# Minibinder edits against the acetolactate synthase small subunit

Target, the bacterial acetolactate synthase small subunit: MQTTYTISVFTENSIGMMNRITIIFTRRHLNIDSITASESEVKGVFRYTIVLKTSKEKVEKVIGQLEKLIDVLKAFAHEEFEIVHQEIALYKIQTGTLANGDIEKVIREHHARILTVDSKFMVIEKTGHAEETQLLFEKLKPFGVLEFARSGRVAVTKPMKQLSTYLEELEESNKK

Starting binder, a 64-residue minibinder: SEPERRARIEALEILIDIAEGFDAKPEFPVSAFLRYEDEDGEEQTVIVIVRAKDLQAQLDEARS

Computed backbone of the complex, before any changes:
């Protein structure tokens, strides 16, 4: 059974780890939907947020392999109901192809915002789920979409246990 | 600013490693959100949201 998983990988090393991490996914022929790289709330700890559709068995093996990498401190996999998530999408739109009032209505209806306006183009931003940002892209096509870029997923978990607590527990378990 | 430029270069290098490692399709979404200290010592964030196919061109521009 295929389920969408959000994997959070926490590392001490922001560069040099990606080859080892990617091999774990590619050797299992996993289809990755997106990857977002960021610093975590813990200083010196970097986060990769990886979205994929796979089985529970495969994701559990991936987590086990990730946690065996030297610079990987912790890895988590969550289903959709365990997280709150969004992505950011940017739309570069050609200026003046249709009446501006029509585009303003679409922007308002989709709770998007205009970031900049130039004589040749405008840039629109929307935060939402991937389905919502894709829907806005489809609605903006008649106005002349020059560029469509998506961040990938940013997610936080619903359980209250913090990353810093997990890291403290890891250090205690390695005592001796 | 120079701290911002360096942080953007680092972000783009990370994203290129990601895209190459996964043999990403040209339209694959990647992003990086990195903190840096500006010239006044204040914490800022560089945000990079690009399609995989545009990463090298943006890196070249940032380095120029």
């Amino acid at each position: 059974m295929q389920t969408t998983y959000t994997i959070s990988v926490f590392t001490e090393n922001s560069i040099g780890m990606m080859n080892r991490i990617t091999i774990i996914f590619t050797r299992r022929h996993l289809n990755i939907d997106s990857i977002t790289a960021s610093e975590s709330e813990v200083k010196g700890v970097f986060r990769y947020t990886i979205v994929l559709k796979t089985s529970k068995e495969k994701v559990e093996k991936v987590i086990g392999q990730l946690e065996k990498l030297i610079d990987v401190l912790k890895a988590f996999a969550h289903e959709e109901f365990e997280i709150v998530h969004q992505e950011i999408a940017l739309y570069k739109i050609q200026t003046g192809t249709l009446a501006n009032g029509d585009i303003e209505k679409v922007i308002r209806e989709h709770h998007a915002r205009i970031l900049t306006v130039d004589s040749k183009f405008m840039v629109i931003e929307k935060t939402g789920h991937a389905e919502e940002t894709q829907l806005l892209f489809e609605k903006l096509k008649p106005f002349g979409v020059l560029e469509f870029a998506r961040s990938g997923r940013v997610a936080v978990t619903k359980p209250m246990k913090q990353l810093s607590t997990y890291l403290e527990e890891l250090e205690e378990s390695n005592k001796k | 600013s120079e701290p911002e430029r360096r942080a953007r270069i680092e972000a783009l290098e990370i994203l290129i490693d990601i895209a190459e490692g996964f043999d990403a399709k040209p339209e694959f979404p990647v992003s990086a959100f990195l903190r840096y200290e500006d010239e006044d010592g204040e914490e800022q964030t560089v945000i990079v949201i690009v399609r995989a196919k545009d990463l090298q061109a943006q890196l070249d521009e940032a380095r120029s």

All structures and outcomes here were computed, and none was checked by experiment.

## Design 1: F22->W and R51->N

Combining F22->W in helix 1 with R51->N in strand 2 gave a poorer predicted binder than the start. One edit enlarged an aromatic side chain and the other removed a positive charge. Neither sequence could be placed reliably on the target, so contacts offered no explanation. The start remained the incumbent.

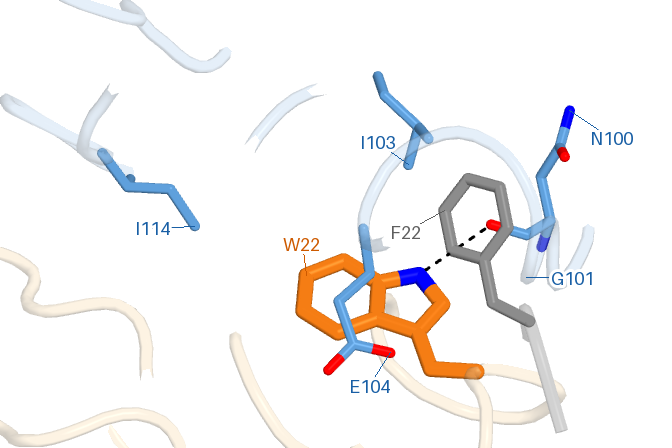
F22->W, with the old binder overlaid on the new pose: old side chain gray, new one orange, and target N100, G101, I103, E104 and I114 blue. In every panel, a dashed line is a polar contact in that particular model; the text follows the consensus of the predictions, so the two can differ.

## Design 2: D17->E and A24->L

With D17->E in helix 1 and A24->L in the following loop, predicted affinity increased. The binder now took a defined position, with its E17 against target M18 and its L24 grazing target I32. Both longer side chains may have reached hydrophobic surface more easily, though their effects could not be separated. This design became the incumbent.

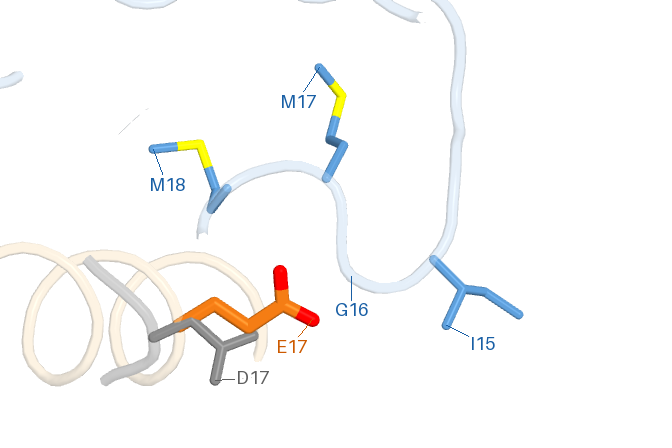
D17->E beside target I15, G16, M17 and M18.

## Design 3: F33->H and E43->P

F33->H in strand 1 and E43->P in strand 2 made a far poorer predicted binder. Binder F33 had rested against target T36, S38, I88, S151 and V154, with backbone hydrogen bonds to A37 and E39, while binder E43 had no consistent partner. The variant's placement was uncertain. The more polar ring, a proline disrupting its strand, or both could have been responsible.

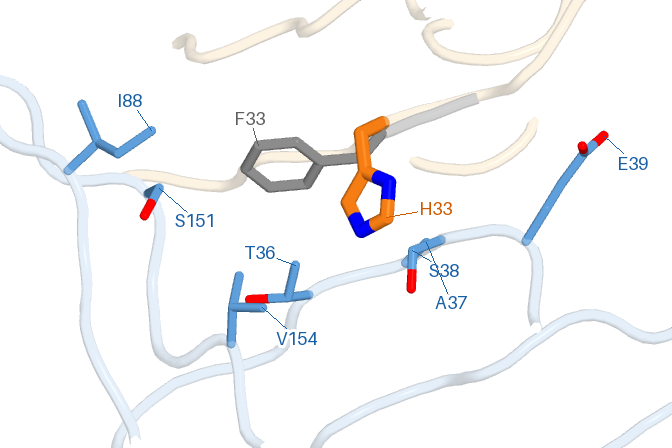
F33->H overlaid on the incumbent's pose, among target T36, S38, I88, S151 and V154.

## Design 4: I18->M

Predicted affinity decreased sharply with I18->M in helix 1. Binder I18 had nestled against target M18, I35 and Y48, and the variant had no dependable pose. This hydrophobic patch may prefer compact, branched isoleucine to longer, more flexible methionine.

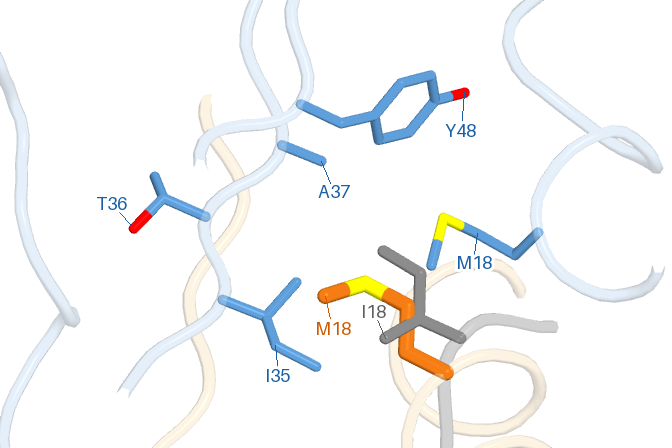
I18->M with target M18, I35, T36, A37 and Y48.

## Design 5: I14->A

The helix 1 edit I14->A produced a much poorer predicted binder. Binder I14 had leaned on target F46, whereas the alanine variant could not be positioned with confidence. A lone methyl group probably left too little hydrophobic bulk on this side of the helix.

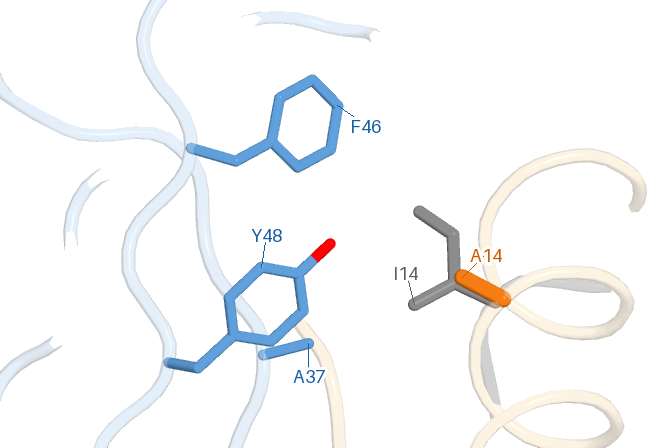
I14->A superposed on the incumbent's pose, near target A37, F46 and Y48.

## Design 6: E17->H

After E17->H in helix 1, predicted affinity decreased. Binder E17 had lain against target M18, and the histidine met target I15 instead. Glutamate's flexible methylene groups may have fitted alongside the methionine better than a rigid ring did. The incumbent kept E17.

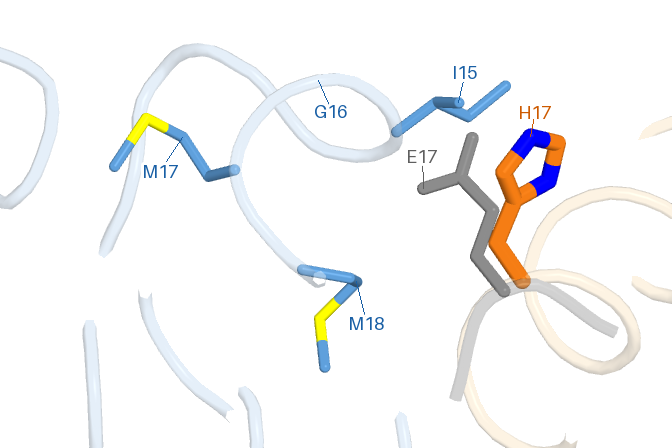
E17->H next to target I15, G16, M17 and M18.

## Design 7: F33->Q

The design carrying F33->Q in strand 1 was a poorer predicted binder. No reliable pose remained to show whether glutamine kept any of phenylalanine's contacts. A polar amide was presumably a weak substitute for the ring against target I88 and V154.

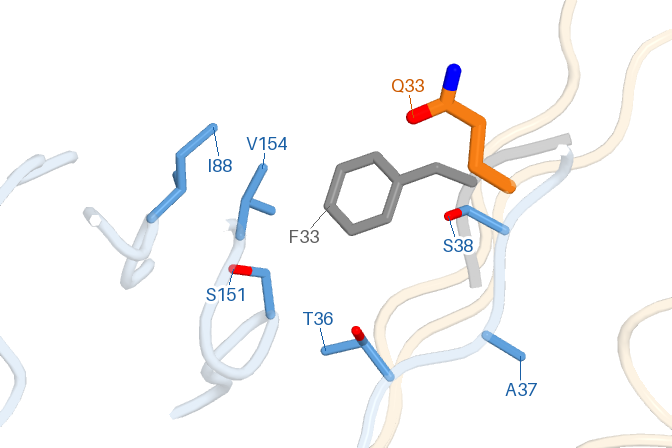
F33->Q among target T36, A37, S38, I88, S151 and V154.

## Design 8: F33->E

At the same position, F33->E decreased predicted affinity greatly and also left the placement unresolved. Glutamate resembles glutamine in shape, so the larger loss suggested an added cost for bringing a charge against target I88 and V154. Binder F33 stayed.

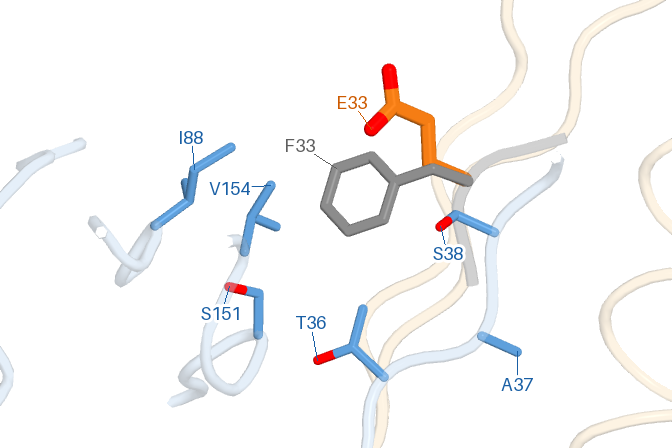
F33->E overlaid on the incumbent's pose, with target T36, S38, I88, S151 and V154.

## Design 9: F28->T

F28->T, in the loop before strand 1, yielded a better predicted binder and the new incumbent. Phenylalanine had pressed on target I32, D33 and S34, which threonine only brushed. Elsewhere, binder F22 gained contact with target I50, binder L24 with target I35, and binder P29 with target S34. Binder S31 lost a hydrogen bond to the target S151 backbone, and binder A32 lost contact with target A37. Removing the bulky ring may have let its neighbours settle closer.

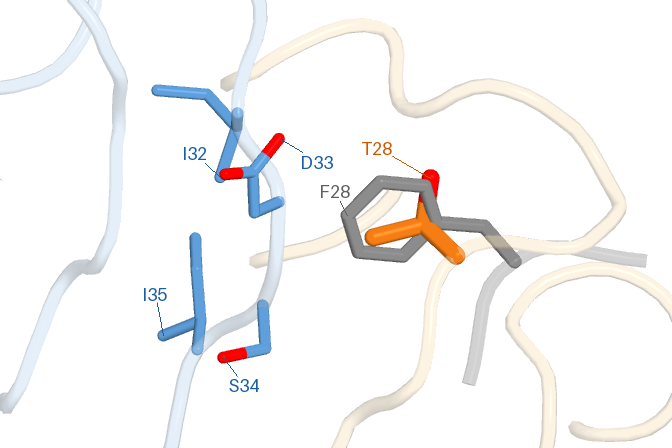
F28->T alongside target I32, D33, S34 and I35.

## Design 10: P29->E

A large decrease in predicted affinity followed P29->E in strand 1. Binder P29 had sat against target S34 and R150 and paired its backbone with target I35. Despite the nearby arginine, the glutamate variant found no convincing pose. Proline's rigidity may have held the strand in shape for pairing.

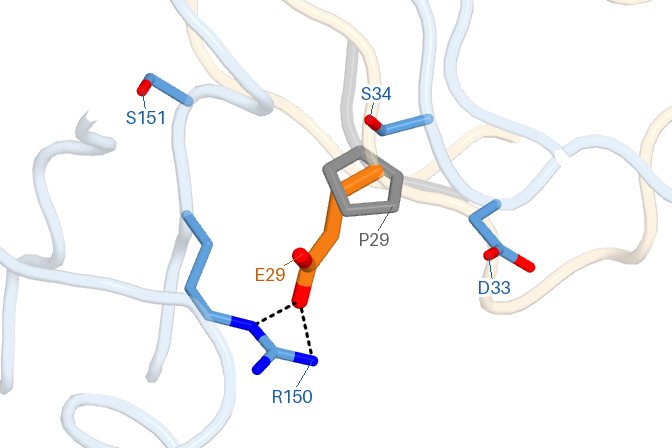
P29->E near target D33, S34, R150 and S151.

## Design 11: G21->H

With G21->H in helix 1, the design was a far poorer predicted binder. The backbone of binder G21 had hydrogen-bonded to target T22, and the variant's position was uncertain. The helix probably approached the target too closely here to accommodate a ring.

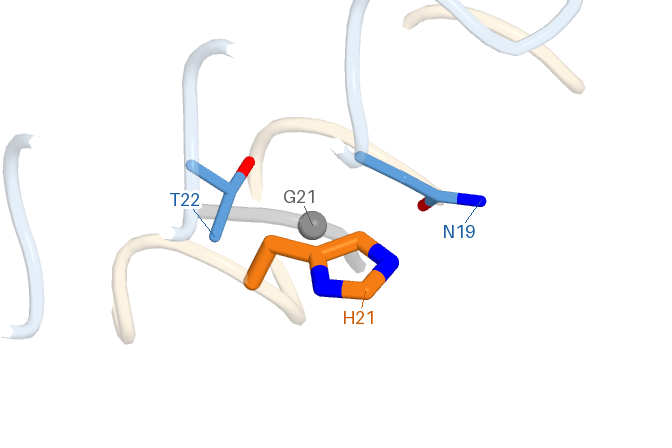
G21->H beside target N19 and T22.

## Design 12: S31->R

S31->R in strand 1 decreased predicted affinity steeply. Binder S31 had paired its backbone with target I35 and A37, touched target S151, and hydrogen-bonded to target T36 and the G152 backbone. The variant lacked a trustworthy pose. Arginine was likely too large for a site that suited a small hydroxyl group.

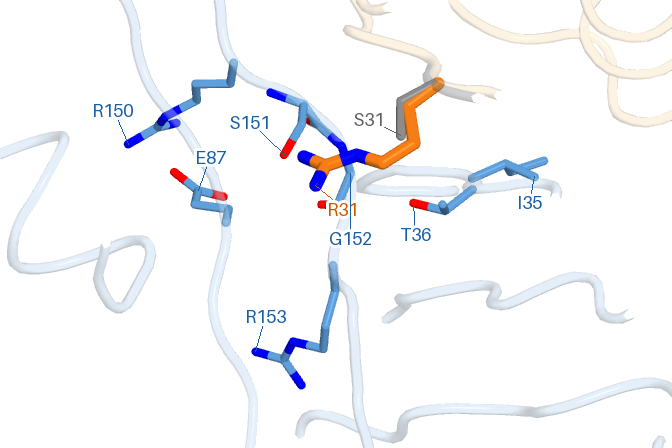
S31->R superposed on the incumbent's pose, with target I35, T36, E87, R150, S151, G152 and R153.

## Design 13: S31->D

S31->D, at the same site, gave a much poorer predicted binder, with no reliable placement. Aspartate is far smaller than arginine, so length alone seemed an incomplete explanation. Its charge would be costly to bury near target T36 and G152, and it cannot donate a hydrogen bond as serine's hydroxyl can. The incumbent retained S31.

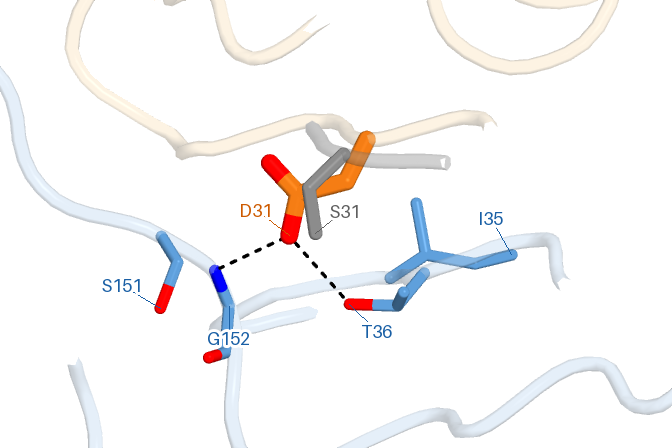
S31->D among target I35, T36, S151 and G152.

## Design 14: I14->L

Predicted affinity increased with I14->L in helix 1. In the incumbent, binder I14 had rested on target I15, whereas leucine lightly touched target A37 and Y48. Binder F33 gained contact with target S151, and binder L34 with target S38. Keeping the hydrophobic bulk but moving its branch point may have helped strand 1 seat. The edit was carried forward.

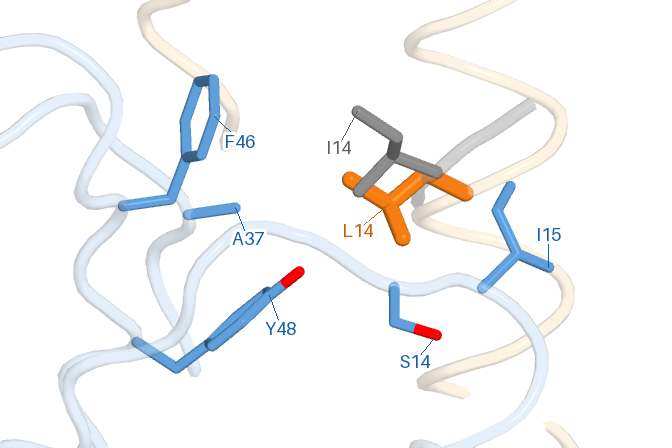
I14->L with target S14, I15, A37, F46 and Y48.

## Design 15: I18->M and V30->L

Together, I18->M in helix 1 and V30->L in strand 1 made a poorer predicted binder. The new methionine kept isoleucine's contacts with target M18, I35 and Y48, and binder L30 pressed on target I35, which valine had only grazed. However, binder F33 and L34 lost their respective contacts with target S151 and S38, suggesting a shifted strand. The decrease was milder than with I18->M alone, but the incumbent had since changed, so V30->L could not be credited.

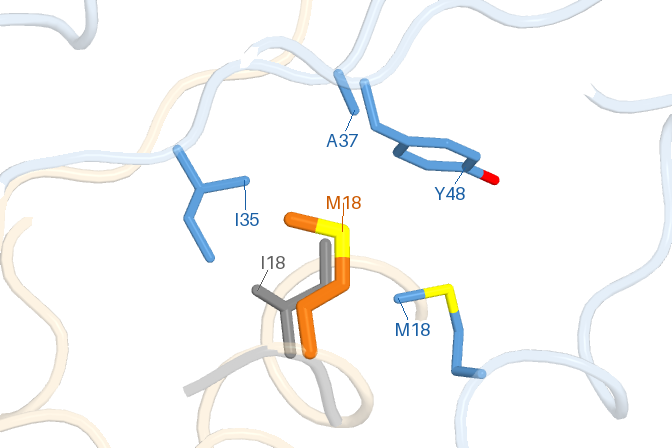
I18->M beside target M18, I35, A37 and Y48.

## Design 16: G21->L

G21->L in helix 1 caused a large decrease in predicted affinity. Binder G21 had just skimmed target T22 and T26, and the leucine variant could not be placed reliably. Histidine had fared similarly, which pointed to a lack of room for either polar or hydrophobic bulk.

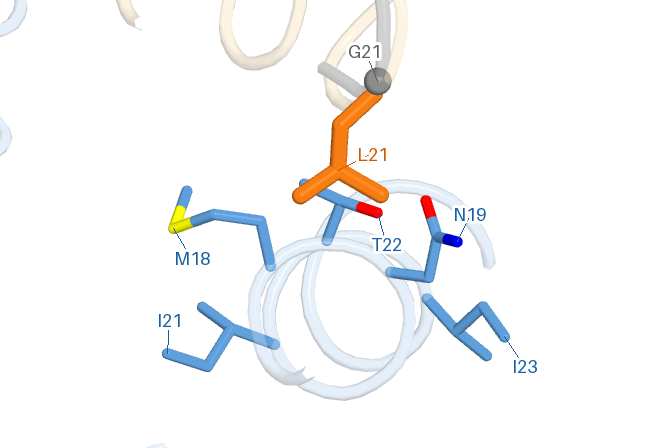
G21->L overlaid on the incumbent's pose, near target M18, N19, I21, T22 and I23.

## Design 17: F22->D

The helix 1 edit F22->D left a far poorer predicted binder. Binder F22 had fitted among target M18, T22, F25, I32, I35 and I50, while aspartate made only glancing contact with target T26. Binder E17 gained a hydrogen bond to the target G16 backbone, but binder F33 and L34 parted from target S151 and S38. A short, charged side chain presumably could not fill this largely hydrophobic pocket.

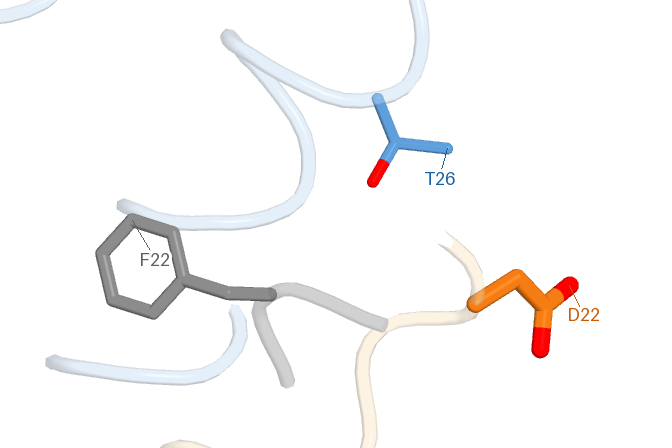
F22->D near target T26, with the old binder overlaid on the new pose.

## Design 18: S31->T and I49->T

When S31->T in strand 1 was paired with I49->T in strand 2, predicted affinity decreased greatly. Binder S31 had hydrogen-bonded to target T36 and G152, and binder I49 had covered target A149, R150 and S151. The variant had no clear pose. An extra methyl may have crowded the serine site, or the smaller, polar residue 49 may have weakened packing, but neither edit was tested alone.

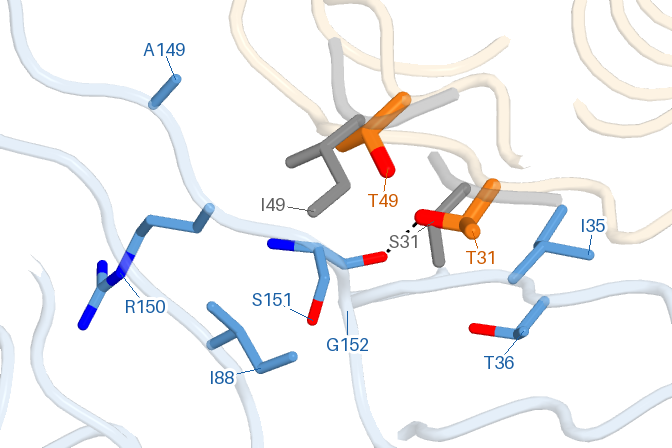
S31->T and I49->T with target I35, T36, I88, A149, R150, S151 and G152.

## Design 19: V50->A

V50->A in strand 2 gave a better predicted binder and was kept. Both valine and alanine made only slight contact with target R150. A hydrogen bond from binder S31 moved from the backbone of target G152 to that of S151, and binder F33 lost contact with target S151. These small shifts did not explain the gain.

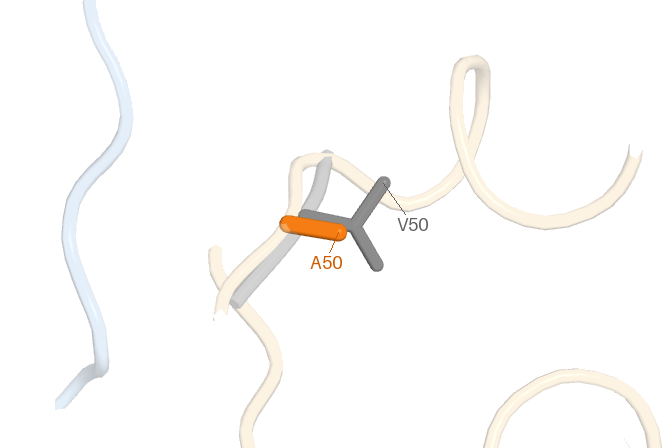
V50->A, with no target residue near enough to be drawn.

## The final design and what the predictions favored

Design 19 was the best overall and a far better predicted binder than the start, with a confidently modelled interface. It carried I14->L, D17->E, A24->L, F28->T and V50->A.

Final binder: SEPERRARIEALELLIEIAEGFDLKPETPVSAFLRYEDEDGEEQTVIVIARAKDLQAQLDEARS

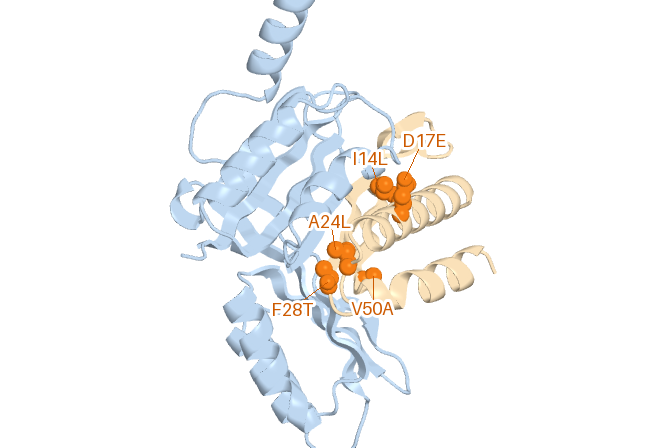
The whole final complex, with the target pale blue, the binder pale orange and side chains that differ from the start as orange spheres.

The predictions favored a binder strand that paired with the target's own, through backbone hydrogen bonds from binder P29, S31 and F33 to target I35, A37 and E39. The side chains mattered too: rigid proline did best at 29, a small neutral hydroxyl at 31, and a hydrophobic ring at 33, against target T36, I88 and V154. On the next strand, hydrophobic binder I49 covered target I88, A149, R150 and S151.

Hydrophobic packing from helix 1 and its loop formed the other main part of the interface. Branched binder I18 met target M18, I35 and Y48, aromatic binder F22 lay among target M18, T22, F25, I35 and I50, and binder L24 rested on target I32 and I35. Elsewhere in the binder, the predictions preferred leucine at 14, glutamate over histidine at 17, glycine at 21, and the smaller threonine and alanine at 28 and 50.

Several polar contacts went untested. Binder K25 hydrogen-bonded to target N31, and binder R35 formed a salt bridge with target E39 and a hydrogen bond to the target S40 backbone. Binder D54 lay near target E147, a possible source of repulsion.

The predictions argued against bulk at binder position 21, methionine at 18, alanine at 14, polar replacements at 33, and charge at 22, 29, 31 or 33. Overall, they favored preserving the paired strand and its hydrophobic anchors while adjusting the size and shape of the side chains around them.